Mutating an antibody against lumazine synthase

The starting design is an antibody Fv set against 6,7-dimethyl-8-ribityllumazine synthase, an enzyme of riboflavin biosynthesis. Its heavy-chain loops lie across helices and a strand, while its light chain makes largely polar contacts nearby. All structures and outcomes here come from computation, with nothing measured at the bench.

Target: MGAGLPKTPEQFHKIPHARLAIIGSSWHSDCVDAMINRAQKELLALDVKPQNISIHKVPGSLELPFAARLLFEADPELDAILAFGVVLKGITSHDEMVLHGVFEGFMDVTERFGKPVINEVIGVDSVEDAQKRSGDNHMNKGVEAVYATSELLHWVNQLKG

Starting design: VH: QVQLQESGPGLVKPSETLSVTCTVSGGPVGTANAILGWIRQPPGKGLEWIGSINFFGIAFYNPSLKSRVTISVDTSKNQFSLKLSSVTAADTAVYYCARKSSGPGRRGGILVIRYKNHWGQGTLVTVSS VL: DIQMTQSPSTLSASVGDSVTITCRASQSVSKRLAWYQQKPGKAPKLLIYKASNLQSGVPSRFSGSGSGTEFTLTISSLQPDDFATYYCQQEDDIPFTFGQGTKLEIK

In silico complex, binder last:
């Protein structure tokens, strides 16, 4: 999956002043925690200070937009939130409704606060697919999340002048 | 209720390694939303932050102590520990462990982020010949 | 290192008084400032976090304000239990330095 990114991690913009939160669903926590760990490591490689990264876990993926709202309210200097979750697809449309509800919720939070939420809540057909996206490799969704974060914060900084 | 208790050697000789352990009860030592820390206070003096460590093992230390300090977590024993090498009399202090965390809470009927801050009672470590 | 300077170093007051303790940072720490109370032989107890937020279980007679380089802790209507030493701590950059303390004594 990293092969699908326009840049390699070595080419990501440094963001040493970024203040970030990482939020994650407690479902499939082994995979979600592996994505969080990788994102944290990649952020540190971009010179983000360890004290400027906070990590929060919530019961499920539908709670992530609410957590994002609470975090932006609690810390006006928070620059962005990276969100991780795994939704195992079933034979009904419930999983699709969860994924859409999370997407819509994050868009509402982004509009309300004018700050990005990097959405890495993924729908997968199997636990094996989730493991592929959370393994010790470049396909880990943590890498994609950090790419999006670095590009977006760089772009925002250019707009400010 | 999360509670923290320090256990230390009481007396350490100069040039040796000071080791203090914090035992956590009433909850797990580490969660993704928790930061574990060490603070010390020389007798009759102010407070000095030593360092902190998160759930994923990322530690950050006071630069003045960084070359001599290690913080580690043992989840099987529900403990985290401080080691300070090559001690001198200047390292005589009460050593405190602390755990900072966040989680869901309520203010009346409204859901909010609740911040928790727990300290141990402290343990005196004296560096003396 | 960000230096934190408290004033006064010692403060005498009577039960029922209102007092203010000031903490000054050598550079801006935004609102990343905590206030602690410490009694002899005890661990510090968090009173205020992020400059102005009252910690759960702390009486409302405690309040904090400020941003940037200057912060205040105000204790209204002092109670006997409030005579202690107070520390500020900045949490903006490592090392997370404390002020030297303010001892609040009974007059």
């Amino acid at each position: 999956m990293g092969a699908g990114l326009p840049k390699t991690p070595e080419q990501f913009h440094k963001i040493p002043h970024a203040r970030l939160a990482i939020i994650g669903s407690s479902w499939h926590s082994d995979c979600v925690d592996a994505m969080i760990n990788r994102a944290q490591k990649e952020l540190l490689a971009l010179d983000v200070k360890p004290q400027n990264i906070s990590i929060h876990k919530v019961p499920g993926s539908l709670e992530l937009p609410f957590a994002a709202r609470l975090l932006f309210e609690a810390d006006p200097e928070l620059d962005a939130i990276l969100a991780f979750g795994v939704v195992l697809k079933g034979i009904t449309s419930h999983d699709e409704m969860v994924l859409h509800g999370v997407f819509e919720g994050f868009m509402d939070v982004t509009e309300r606060f004018g700050k990005p939420v990097i959405n890495e809540v993924i729908g997968v057909d199997s636990v094996e697919d989730a493991q592929k996206r959370s393994g010790d490799n470049h396909m880990n969704k943590g890498v994609e999340a950090v790419y999006a974060t670095s590009e977006l914060l760089h772009w925002v900084n250019q707009l400010k002048g | 209720q999360v509670q923290l208790q320090e256990s230390g050697p009481g007396l350490v000789k100069p040039s040796e390694t000071l080791s203090v352990t914090c035992t956590v009860s009433g909850g797990p030592v580490g969660t993704a939303n928790a930061i574990l820390g060490w603070i010390r206070q020389p007798p009759g003096k102010g407070l000095e932050w030593i360092g902190s460590i998160n759930f994923f093992g990322i530690a950050f230390y006071n630069p003045s102590l960084k070359s001599r300090v290690t913080i580690s977590v043992d989840t099987s024993k529900n403990q985290f520990s401080l080691k300070l090498s090559s001690v001198t009399a200047a390292d005589t202090a009460v050593y405190y462990c602390a755990r900072k965390s966040s989680g869901p809470g309520r203010r009346g009927g409204i859901l909010v982020i609740r911040y928790k801050n727990h300290w141990g009672q402290g343990t005196l470590v004296t560096v003396s010949s | 290192d960000i230096q934190m300077t408290q004033s006064p170093s010692t403060l005498s007051a009577s039960v029922g008084d209102s007092v203010t303790i000031t903490c000054r940072a050598s550079q801006s720490v935004s609102k990343r400032l905590a206030w602690y109370q410490q009694k002899p032989g005890k661990a510090p107890k968090l009173l205020i976090y992020k400059a102005s937020n009252l910690q759960s279980g702390v009486p409302s007679r405690f309040s904090g304000s400020g941003s940037g380089t200057e912060f205040t802790l105000t204790i209204s209507s002092l109670q006997p239990d409030d005579f202690a030493t107070y520390y500020c701590q900045q949490e903006d950059d490592i090392p997370f330095t404390f002020g030297q303390g303010t001892k609040l004594e009974i007059k």

Numbering runs sequentially along each chain, and residues without a heavy-chain or light-chain label belong to the target. Each mutant is built on, and compared with, the best design so far, called the incumbent.

The first mutant changes light-chain aspartate 93 and phenylalanine 96 to leucine. The aspartate forms a salt bridge with Lys49, and both touch Gln51. The predicted outcome is a large loss of affinity, with no reliable pose. Leucine cannot pair with lysine, which may contribute.

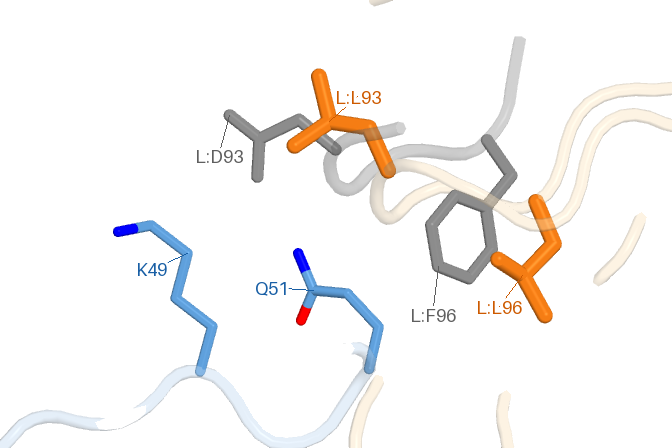
Light-chain Asp93 and Phe96 to leucine near Lys49 and Gln51, with old side chains gray, new ones orange and target residues blue. Each close-up shows one of several predicted models, with close polar atoms joined by dashes; the text counts only contacts that most of the models share.

Next come heavy-chain phenylalanine 56 to glutamine and phenylalanine 60 to leucine. The former packs against Asp33, Ile36, Asn37 and Ile55, the latter against Pro50. The pair leaves predicted binding about unchanged. The glutamine keeps only Ile55, while the leucine touches Pro50 and Gln51. Neither ring seems essential, but the starting design stays.

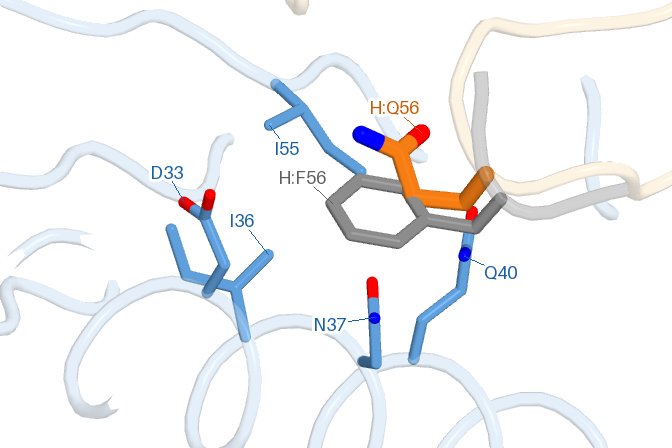
Heavy-chain Phe56 to glutamine, with Asp33, Ile36, Asn37 and Ile55.

Another mutant combines heavy-chain phenylalanine 55 to tyrosine, proline 104 to isoleucine and isoleucine 110 to glycine with light-chain aspartate 92 to leucine. The phenylalanine grazes Asp33, the aspartate pairs with Arg19, and the other two have no lasting contact. With these mutations, the modelled binder appears to bind more tightly, and it becomes the incumbent.

Heavy-chain Ile104 now packs on Leu70, Leu71 and Ala74, and light-chain Leu92 gives up the salt bridge but has a backbone hydrogen bond to Gln51. The third heavy-chain loop rearranges its contacts, with heavy-chain Leu111 moving from Phe66 to Glu73 and Ala74. Covering that greasy helical patch plausibly helps, though the four mutations share the credit.

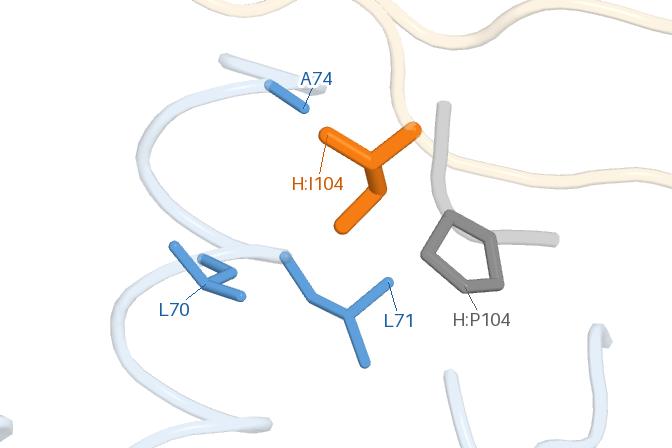
Heavy-chain Pro104 to isoleucine, with Leu70, Leu71 and Ala74, the earlier binder overlaid on the mutant's pose.

Heavy-chain isoleucine 58 to glutamine is paired with light-chain isoleucine 94 to alanine. The first isoleucine rests on Gln40 and Leu44, the second on Pro50. The prediction is a large loss of affinity, and no dependable pose emerges. Both mutations remove hydrophobic surface, so either could be responsible.

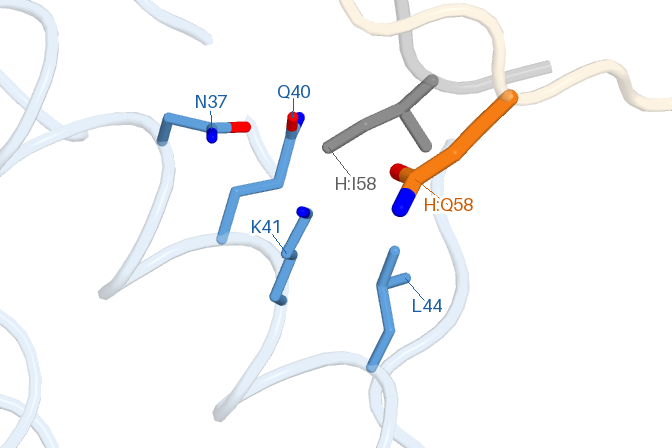
Heavy-chain Ile58 to glutamine, with Asn37, Gln40, Lys41 and Leu44.

Heavy-chain phenylalanine 56 and light-chain isoleucine 94, which lie against the Ile36 patch and Pro50 respectively, both change to lysine. This is predicted to weaken binding greatly, again without a trustworthy pose. Placing charges against partly nonpolar surfaces is a likely cost.

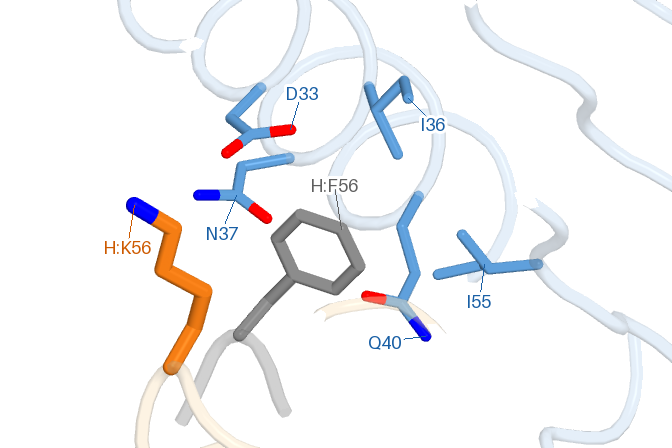
Heavy-chain Phe56 to lysine, with Asp33, Ile36, Asn37 and Ile55.

Then come heavy-chain lysine 100 to arginine, at a position with no stable target contact, and light-chain isoleucine 94 to leucine, against Pro50. The binder is expected to hold the target more tightly, and both mutations carry forward. The arginine makes no lasting contact either, and the leucine only brushes Pro50 and Gln51, so the contacts do not explain the gain.

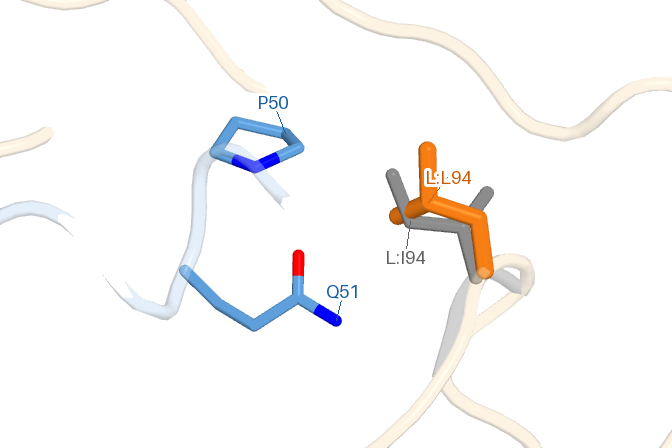
Light-chain Ile94 to leucine, with Pro50 and Gln51.

Heavy-chain asparagine 54 to tyrosine accompanies light-chain aspartate 93 to threonine. The asparagine hydrogen-bonds to Gln40, and the aspartate pairs with Lys49. Predicted affinity falls sharply, and the pose is uncertain. Tyrosine may be too bulky for this spot, and threonine lacks the charge for a salt bridge.

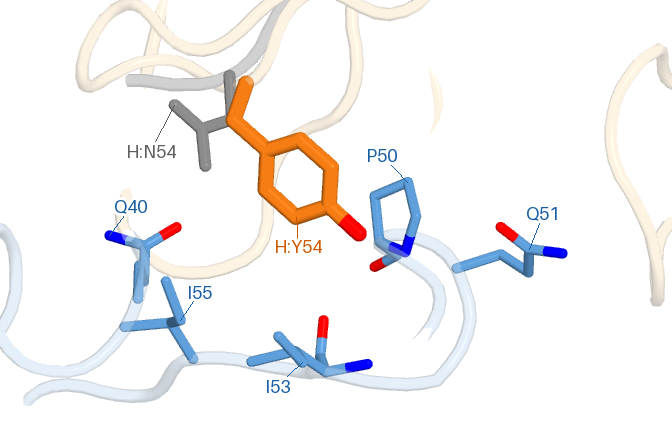
Heavy-chain Asn54 to tyrosine, overlaid on the incumbent's pose, with Gln40, Pro50, Gln51 and Ile55.

The next mutant takes heavy-chain isoleucine 58 to asparagine, serine 101 to lysine and isoleucine 104 to tyrosine, and light-chain leucine 92 back to aspartate. The isoleucines pack on Gln40 and the Leu70 patch respectively, the serine has no steady partner, and the leucine has its backbone bond to Gln51. The set greatly weakens computed binding.

Heavy-chain Asn58 hydrogen-bonds to Gln40 and the Arg19 salt bridge returns, but heavy-chain Tyr104 keeps only Leu70, and heavy-chain Leu111 leaves Glu73 and Ala74. The polar gains apparently cannot replace the lost packing.

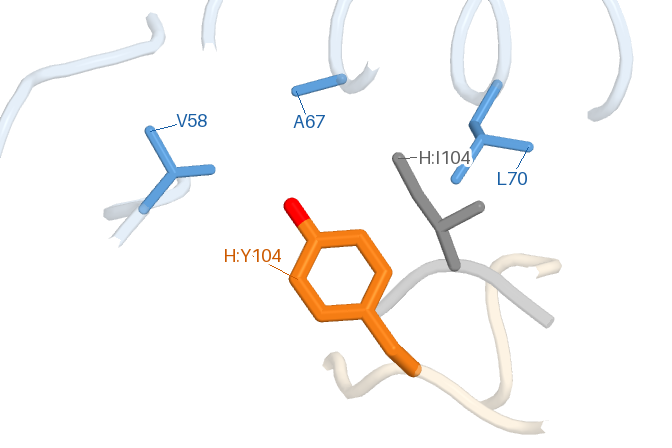
Heavy-chain Ile104 to tyrosine, with Val58, Ala67 and Leu70, the incumbent overlaid on the mutant's pose.

Heavy-chain alanine 32 to serine and serine 102 to glycine alter residues that touch Lys57 and graze His56, respectively. With them, the binder appears to bind far less tightly in the prediction. The new serine adds a hydrogen bond to the Lys57 backbone, while the glycine has no stable contact. These small differences hardly explain the drop, though glycine might loosen the loop.

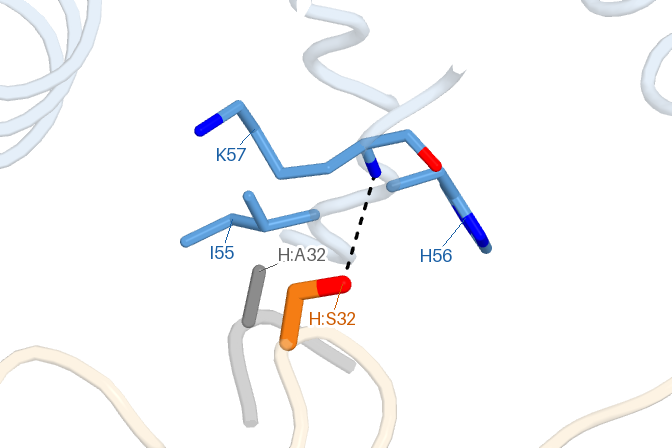
Heavy-chain Ala32 to serine, with Ile55, His56 and Lys57.

Heavy-chain alanine 32 to tyrosine and isoleucine 58 to glutamine join light-chain arginine 32 to asparagine and aspartate 93 to threonine. The heavy-chain pair touch Lys57 and Gln40, and the light-chain pair form salt bridges with Glu77 and Lys49. The predicted result is a large loss of affinity. The tyrosine gains hydrogen bonds to Asp33 and Lys57, but both salt bridges vanish and the glutamine only skims its helix. Those losses probably outweigh the new bonds.

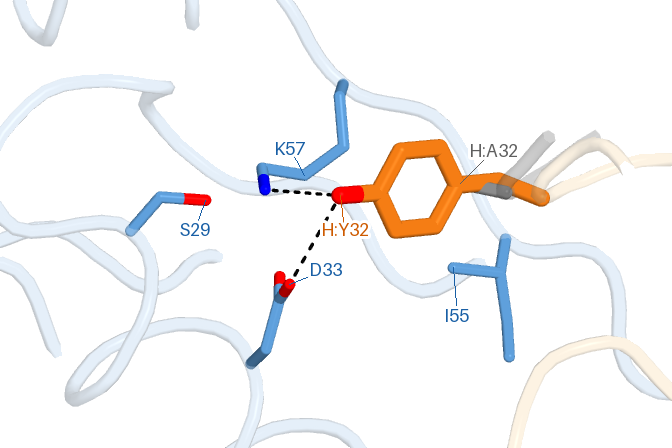
Heavy-chain Ala32 to tyrosine, with Ser29, Asp33, Ile55 and Lys57.

Heavy-chain phenylalanine 56 to tryptophan, on the Ile36 patch, comes with light-chain serine 30 to aspartate, where the serine lightly touches Arg19 and Glu77. Predicted binding is essentially unchanged, so the incumbent stays. The tryptophan keeps the old packing except for Asp33. The aspartate pairs with Arg19 but sits near the like-charged Glu77, effects that may cancel.

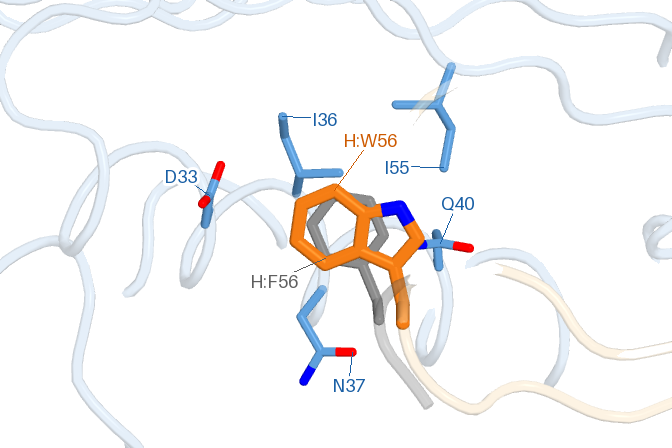
Heavy-chain Phe56 to tryptophan, with Asp33, Ile36, Asn37 and Ile55.

Heavy-chain phenylalanine 56 to leucine revisits that patch, alongside heavy-chain serine 102 to threonine at the edge of His56. The modelled binder appears to bind more tightly and takes over as incumbent. The leucine keeps Asp33, Ile36 and Asn37, and the threonine packs on His56. Heavy-chain Tyr55 now hydrogen-bonds to Asp33, and heavy-chain Ala32 reaches Ile55. The smaller leucine may let its neighbors settle closer, though the threonine could matter as much.

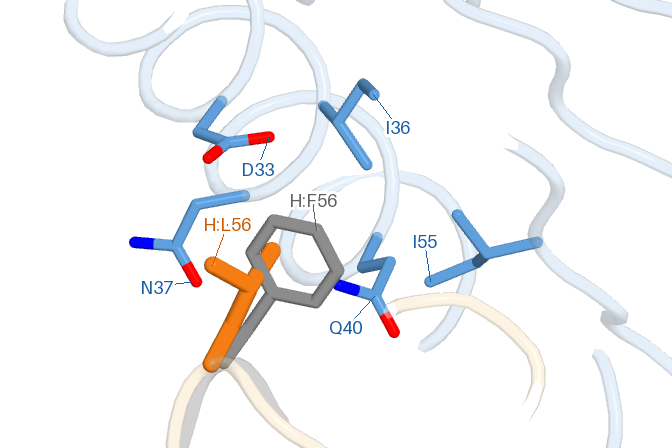
Heavy-chain Phe56 to leucine, with Asp33, Ile36, Asn37 and Ile55.

Heavy-chain phenylalanine 60 to leucine and leucine 111 to methionine follow. The phenylalanine touches Pro50, and the old leucine touches Leu70, Glu73 and Ala74. The predicted outcome is a loss of affinity. Both replacements keep those partners, but light-chain Arg32 loses its salt bridge to Glu77, perhaps through a subtle shift in fit.

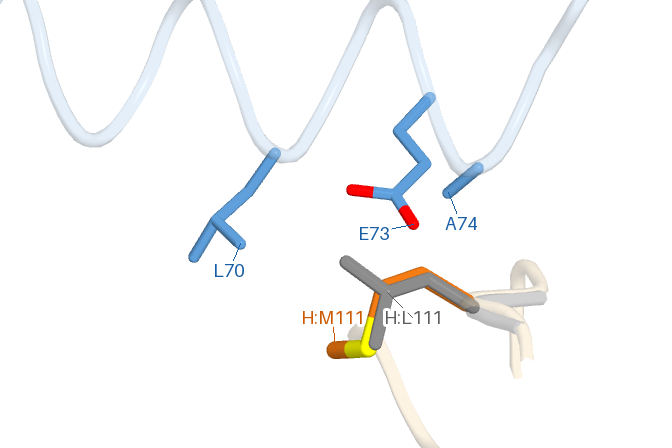
Heavy-chain Leu111 to methionine, with Leu70, Glu73 and Ala74.

Heavy-chain tyrosine 55 to isoleucine is combined with the same phenylalanine 60 to leucine over Pro50. The tyrosine hydrogen-bonds to Asp33 and packs on it and Ile55. The pair is predicted to weaken binding greatly. The isoleucine makes no lasting contact, the leucine touches Pro50 and Gln51, and some packing on Asp33, Leu70 and Ala74 is lost elsewhere. Losing the tyrosine's reach and hydroxyl is a likely cause, but that mutation is never tested alone.

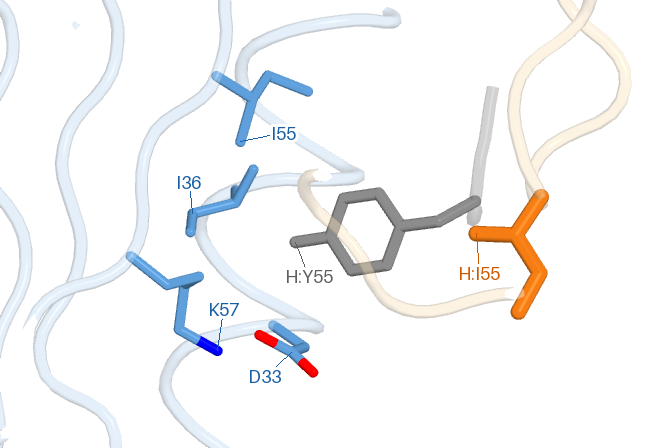
Heavy-chain Tyr55 to isoleucine, with Asp33, Ile36, Ile55 and Lys57.

The best design carries heavy-chain Tyr55, Leu56, Arg100, Thr102, Ile104 and Gly110, with light-chain Leu92 and Leu94. It has a confidently modelled interface and is predicted to bind far better than the start.

Final design: VH: QVQLQESGPGLVKPSETLSVTCTVSGGPVGTANAILGWIRQPPGKGLEWIGSINYLGIAFYNPSLKSRVTISVDTSKNQFSLKLSSVTAADTAVYYCARRSTGIGRRGGGLVIRYKNHWGQGTLVTVSS VL: DIQMTQSPSTLSASVGDSVTITCRASQSVSKRLAWYQQKPGKAPKLLIYKASNLQSGVPSRFSGSGSGTEFTLTISSLQPDDFATYYCQQELDLPFTFGQGTKLEIK

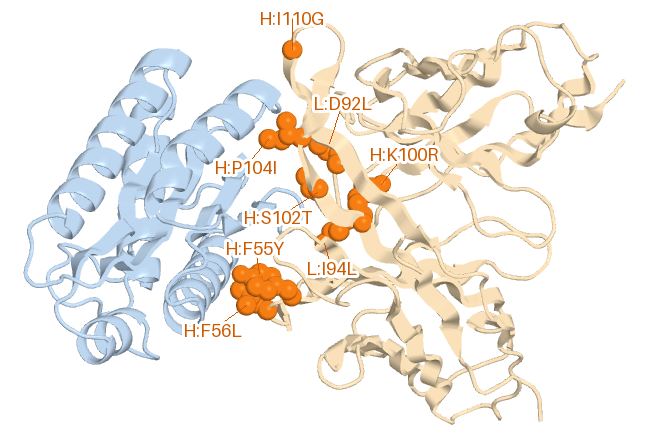
The final complex, with the target pale blue, the binder pale orange and mutated side chains as orange spheres.

Because mutations always come in groups, lessons about single positions are inferences. The predictions favor aliphatic side chains at heavy-chain 104 and 111 over the helix bearing Leu70 and Ala74. Along the helix from Asp33 to Lys41, they favor heavy-chain Tyr55 and Asn54 for hydrogen bonds, with Leu56 and Ile58 for packing. The His56 and Lys57 strand suits compact heavy-chain Thr102 and Ala32, and Pro50 suits heavy-chain Phe60. Light-chain Asp93 and Arg32 supply opposite charges for Lys49 and Glu77, while a salt bridge to Arg19 seems dispensable.

The predictions argue against polar replacements at heavy-chain 58, removing the charge at light-chain 93, and alanine or lysine at light-chain 94. They also discourage trading established packing for extra polar contacts.